# Side-chain replacements in a minibinder against an ASCH domain-containing protein

The target is an ASCH domain-containing protein from a Thermoprotei archaeon.

Target sequence: MRRRVRRVYIGRHLMVKGEYVDAILKGEKRATIRLGIVIPKFREIILHGGGKVIGKAVIEEVKHKRVKDLTDNDAIADGFSSRHELMRELIRCYPGIRKSDYVTIIRFKLVEKATEGREDTMYMGFSPVDIARIAMRYSLPIGEGERQILELVSRTGSIRRAAQELGGLEKRRMIRRVLRKVVKLLAERGIIRAPLEGRNEEASGPLMNR

Starting binder: MDYVGLEFTEERFDKIYDEFKATSVISERDEEGDIIFIYHLKNGDELYIVVDQKGYVIEQQLIKA

A model of the two together, with the target as the first chain:
């Protein structure tokens, strides 16, 4: 079948394999390479790996190339020592990939690590909007009404605007109550603020509800 | 060729890449939500293709190195 060029859009979340989490935290992996013409919708994204949030990142560059045009520099940005090592990984991840296929190199800068959240904040160092967006990515035990509130906060970009859409600013109290419940659920599952060494996070690693 | 007014399909992305001998393309969104595709050409020139939110080419500009 012909699957030459495929345009794909990504939203506020970027998933990486758990094995790359440490390299991202150390700054050794500064890009991710995806099959197709991938176009991010947002400059700021939340990076996830190993069933947890790595942190918030800013996309610095989105570059599209044919596989045959990949370079050692592209590989180094992706955390590999050479183009050959990168090619081995691409073939493993995308069986049947061809030299004429397009890939997208998304270069990013990690600006906030999930493990460095401030403990004295109501939302563990994340903004309320970030919490809503993270929560929408994971299958949390919440009601449909609570999920709709999270979607509204995520879409409007603020608690104030979400409350106005719900009928008035007095609704902010209810919205904050949902966000506090969700922060606790995310922390209990180890999605944010990884447990201390020796603690069992038991969180069933999130399967994205795509 | 001039693609202004045409839909920026996946096939046209690929055709432009070959026609202009591109080696990479950078994409970015502007403040209006349009997508700017910057084809980096083998000879060092850059081809700008601006695509509106409906998917149509609204600007095409070749910039010589």

All structures and binding effects here are model predictions, and experiments might show something different.

## Step 1: E10D and I35M

Binder E10, in helix 1, lies against target V5, R6 and R7 and hydrogen-bonds to the R7 backbone. Binder I35, in strand 2, only grazes target I39. With E10D and I35M together, predicted affinity increases, and this design becomes the baseline.

D10 keeps the old contacts and adds a salt bridge to R7, while M35 stays peripheral. Binder D14 and D18 also gain salt bridges to target R2. The shorter acid may sit better among these arginines, though neither replacement is tested alone.

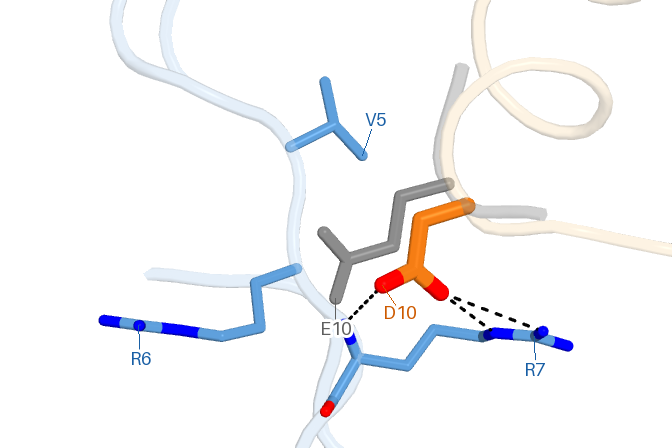
E10D beside target V5, R6 and R7, with the old side chain gray, the new one orange and target residues blue. Only one of the repeated predictions is pictured each time, with dashes for its possible hydrogen bonds; the text goes by what most predictions agree on, which may be fewer bonds.

## Step 2: D18E and V25F

In helix 1, binder D18 forms salt bridges with target R2 and R66. Binder V25, in strand 1, rests against target H64 and pairs with it backbone to backbone. D18E with V25F greatly reduces predicted binding.

The variant cannot be placed on the target with confidence. A phenyl ring might crowd the paired strands, or the longer acid might misplace its charge.

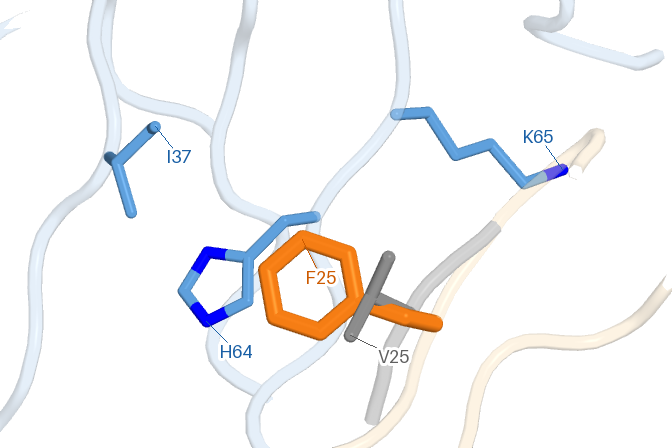
V25F near target I37, H64 and K65, with the variant overlaid on the baseline pose.

## Step 3: D14N and Y17T

Both positions lie in helix 1. Binder D14 bridges to target R2 and R66, touches V5 and Y102, and hydrogen-bonds to Y102. Binder Y17 lies against target R66 and Y102, with hydrogen bonds to D69 and the R66 backbone. After D14N and Y17T, the modelled interaction gets much weaker.

No reliable pose emerges. Asparagine lacks the charge for salt bridges and threonine lacks tyrosine's reach, so either could be responsible.

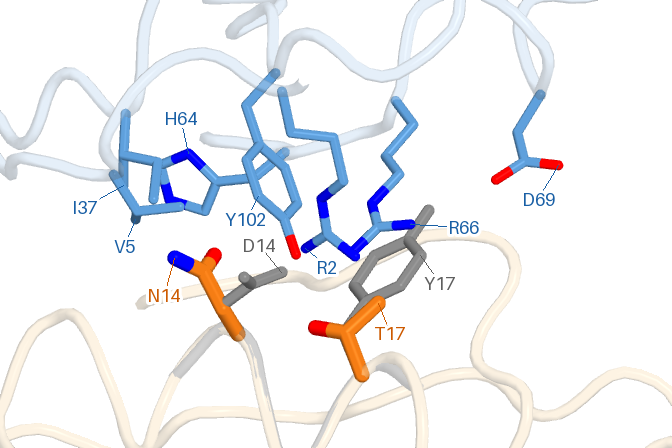
D14N and Y17T overlaid on the baseline pose, among target R2, V5, I37, H64, R66, D69 and Y102.

## Step 4: V25T

V25T swaps a methyl group for a hydroxyl where binder strand 1 meets target H64. Predicted affinity decreases.

T25 retains both the backbone pairing and the contact with H64, but binder Y17 loses its hydrogen bond to the target R66 backbone. Since the two side chains have similar shapes, added polarity is a plausible cause.

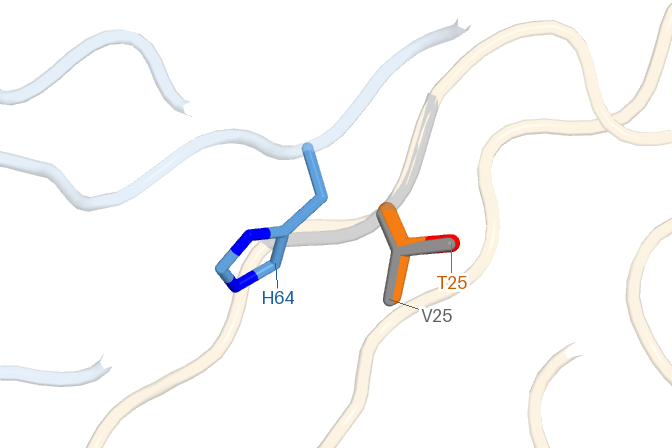
V25T beside target H64, with the earlier binder overlaid on the new pose.

## Step 5: A22G and F37M

Binder A22, in a loop, brushes target D69, and binder F37, in strand 2, leans on target I39. The variant carrying A22G and F37M is far inferior by the score.

G22 still brushes D69, whereas M37 leaves I39 and only skims target H64. The cost may come from losing the aromatic ring, from a more flexible loop, or from both.

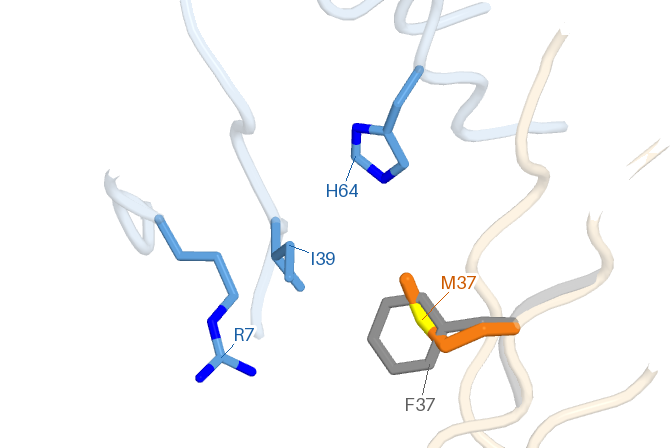
F37M with target R7, I39 and H64.

## Step 6: D14W

D14W puts a large aromatic group in place of the binder acid that contacts target R2, V5, R66 and Y102. Predicted binding is sharply reduced.

The modelled pose is too uncertain to assign contacts. Tryptophan cannot form the salt bridges, and its bulk probably fits poorly in a space suited to aspartate.

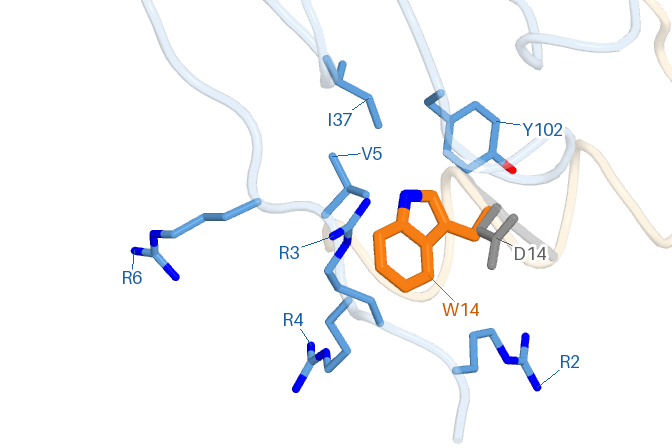
D14W with target R2, R3, R4, V5, R6, I37 and Y102.

## Step 7: D14W and I26Q

Here D14W, at the acid between target R2 and R66, is joined by I26Q in strand 1, where binder I26 lies against target E61 and K63. Predicted affinity falls far below the baseline.

Again there is no dependable pose. D14W has a large effect by itself, so this step shows only that glutamine at 26 does not compensate.

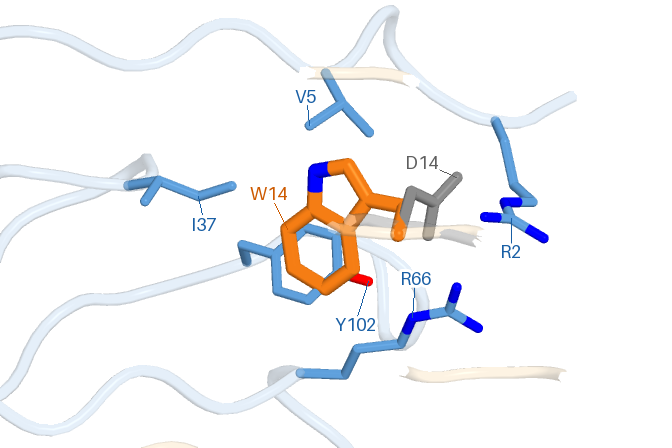
D14W overlaid on the baseline pose, near target R2, V5, I37, R66 and Y102.

## Step 8: F37Y

F37Y adds a hydroxyl to the binder ring that rests on target I39. The modelled interaction gets stronger, and Y37 joins the baseline.

The ring stays on I39, and the residue now hydrogen-bonds to target R7. Binder F8 also settles against R7, while D10 gives up its close packing there but keeps its polar bonds. Tyrosine probably helps by reaching a polar partner without sacrificing the aromatic surface.

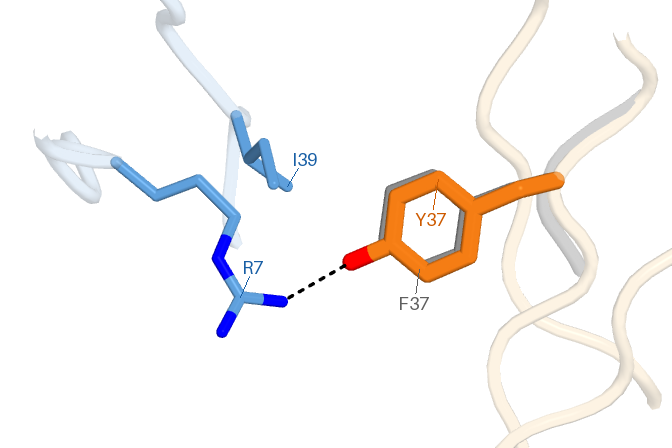
F37Y between target R7 and I39.

## Step 9: V25I and S27A

Binder V25 pairs with and touches target H64. Further along strand 1, binder S27 pairs with the target V62 backbone and hydrogen-bonds to H64. Combining V25I and S27A causes a large decrease in predicted affinity.

Both backbone pairings survive, I25 still touches H64, and binder F13 gains contact with target R7. Alanine, however, cannot make serine's hydrogen bond to H64. That loss is a likely contributor, though isoleucine's extra bulk may also matter.

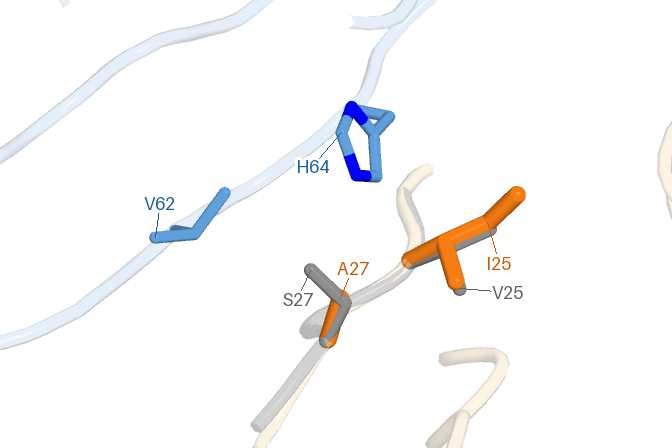
V25I and S27A beside target V62 and H64, with the earlier binder overlaid on the new pose.

## Step 10: F8Q and V25G

Binder F8, in a loop, lies against target R7 and hydrogen-bonds to it through the backbone, while binder V25 sits on target H64. With F8Q and V25G, predicted binding is greatly reduced.

The binder's position becomes uncertain. Glycine leaves no side chain against H64 and tends to destabilize strands, while glutamine removes a flat surface from beside R7. Their effects cannot be separated.

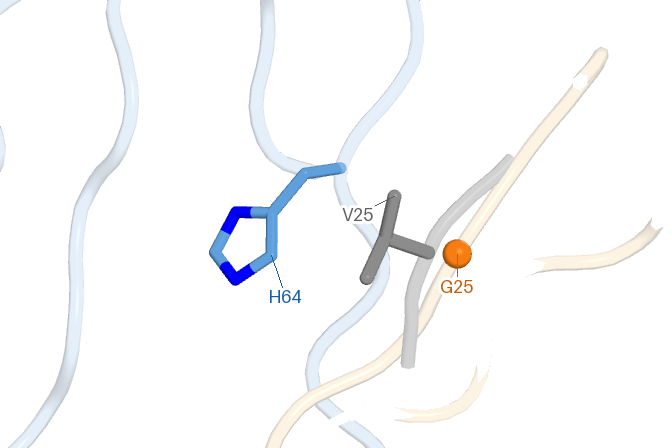
V25G beside target H64, with the variant overlaid on the baseline pose.

## Step 11: F13L and Y37L

From helix 1, binder F13 contacts target I37, H64 and Y102. Binder Y37 touches target I39 and hydrogen-bonds to R7. F13L and Y37L make the modelled interaction much weaker.

L13 keeps target I37 and picks up R7, but loses H64 and Y102. L37 makes no lasting contact, and binder D10 displaces F8 in packing against R7. Leucine is hydrophobic, but apparently lacks the reach of these rings.

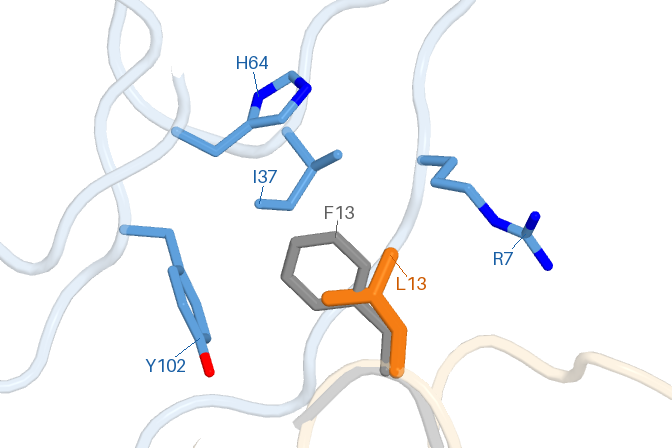
F13L with target R7, I37, H64 and Y102.

## Step 12: T9E and F13Y

Binder T9, in a loop, has only a glancing contact with target R7, while binder F13 nestles among target I37, H64 and Y102. For T9E with F13Y, predicted affinity decreases steeply.

E9 remains marginal and forms no salt bridge. Y13 keeps I37 and Y102 but loses H64, and binder F8 slips off R7. Unlike at binder position 37, the added hydroxyl finds no target partner and may displace the ring, although T9E could share the blame.

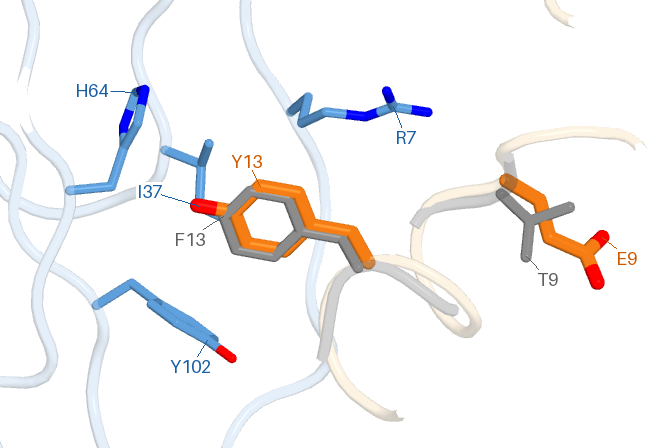
F13Y and T9E with target R7, I37, H64 and Y102.

## Step 13: S24G and S27A

In strand 1, binder S24 touches target K63 and K65, and binder S27 hydrogen-bonds to target H64 and the V62 backbone. S24G with S27A is markedly inferior by the score.

G24 only grazes H64 and K65, A27 keeps just the backbone pairing, and binder I26 loses target K63. New bonds from binder E31 to the target I159 backbone and from binder E32 to target R161 do not offset this. Both variants containing S27A fare poorly, which suggests the hydroxyl matters, though neither isolates it.

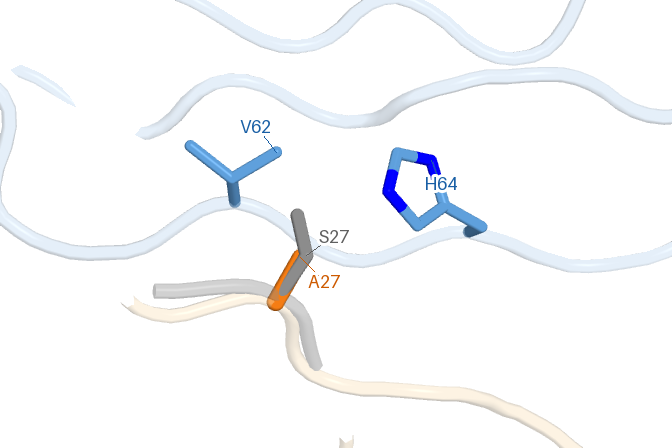
S27A beside target V62 and H64, with the earlier binder overlaid on the new pose.

## Step 14: D10A

Binder D10 touches target V5 and R6, and holds R7 through a salt bridge and a hydrogen bond to its backbone. D10A reduces predicted binding.

Alanine still touches V5 and R6, but both bonds to R7 disappear, as do the R7 contacts of binder F8 and Y37. The carboxylate probably holds this arginine where the two rings can reach it.

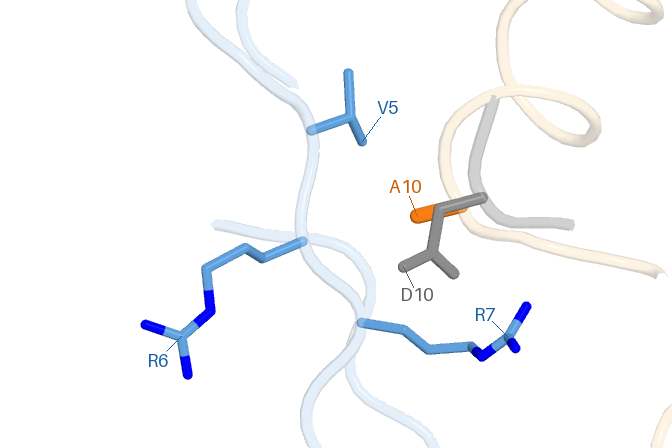
D10A with target V5, R6 and R7.

## Step 15: S27T and E28K

Binder S27 hydrogen-bonds to target H64 and the V62 backbone, while its strand neighbor E28 has no consistent target contact. With S27T and E28K, predicted binding is improved, and both replacements enter the baseline.

T27 preserves both bonds and also packs against H64, while K28 still makes no lasting contact. Binder R29 now touches target K41 and hydrogen-bonds to the P40 and K41 backbones. Threonine's extra methyl and preference for strands offer a likely explanation, but an indirect effect of K28 remains possible.

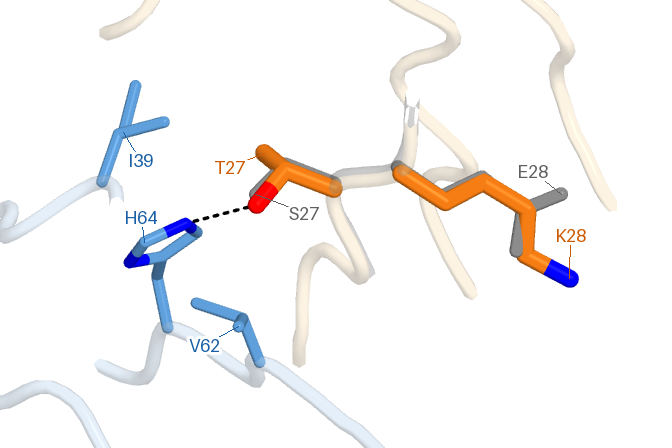
S27T and E28K with target I39, V62 and H64.

## Step 16: F8Y and D14E

Binder F8 lies against target R7 and bonds to it through the backbone. Binder D14 bridges to target R2 and R66, touches V5 and Y102, and hydrogen-bonds to Y102. F8Y with D14E weakens the modelled interaction.

Y8 reproduces the old contacts. E14 keeps the salt bridges and packing but loses the Y102 hydrogen bond. Length as well as charge may therefore matter at 14, though F8Y could also contribute.

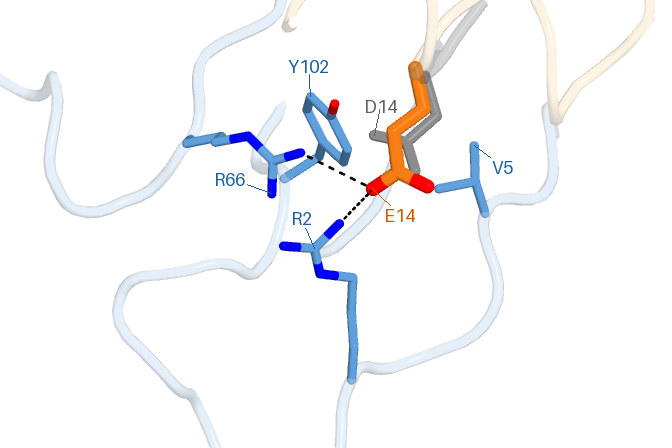
D14E with target R2, V5, R66 and Y102.

## What the target asks of a binder

The best design comes from step 15 and carries E10D, S27T, E28K, I35M and F37Y. Its predicted binding is greatly improved over the start, and its interface is modelled with confidence.

Final binder: MDYVGLEFTDERFDKIYDEFKATSVITKRDEEGDMIYIYHLKNGDELYIVVDQKGYVIEQQLIKA

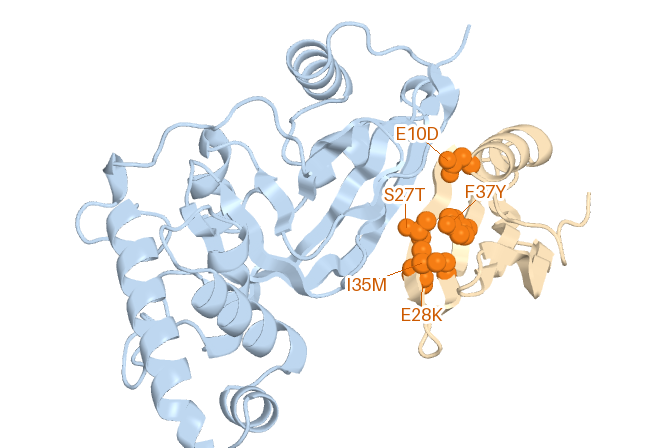
The final complex, with the target pale blue, the binder pale orange and side chains that differ from the start as orange spheres.

The predictions favor an acidic helix facing the target's arginines. Binder D10 pairs with target R7, E11 with R4, and D14 and D18 with R2 and R66. Aspartate looks best suited at 10 and 14, and at 14 it also hydrogen-bonds to target Y102.

They also favor aromatic rings beside these charges: binder F8 against target R7, F13 among I37, H64 and Y102, Y17 reaching R66, D69 and Y102, and Y37 offering its hydroxyl to R7.

Binder strand 1 should pair with target V62 and H64, with a compact nonpolar valine at 25 and a small hydroxyl-bearing residue at 27, threonine in the best design. Binder S24, I26 and R29 support this edge through target E61, K63, K65, P40 and K41.

Single replacements argue against alanine at binder position 10, tryptophan at 14 and threonine at 25. Paired replacements suggest, less firmly, avoiding glycine in strand 1, extra bulk at 25, loss of the hydroxyl at 27, a hydroxyl on the ring at 13, and nonaromatic residues at 8, 13, 17 or 37.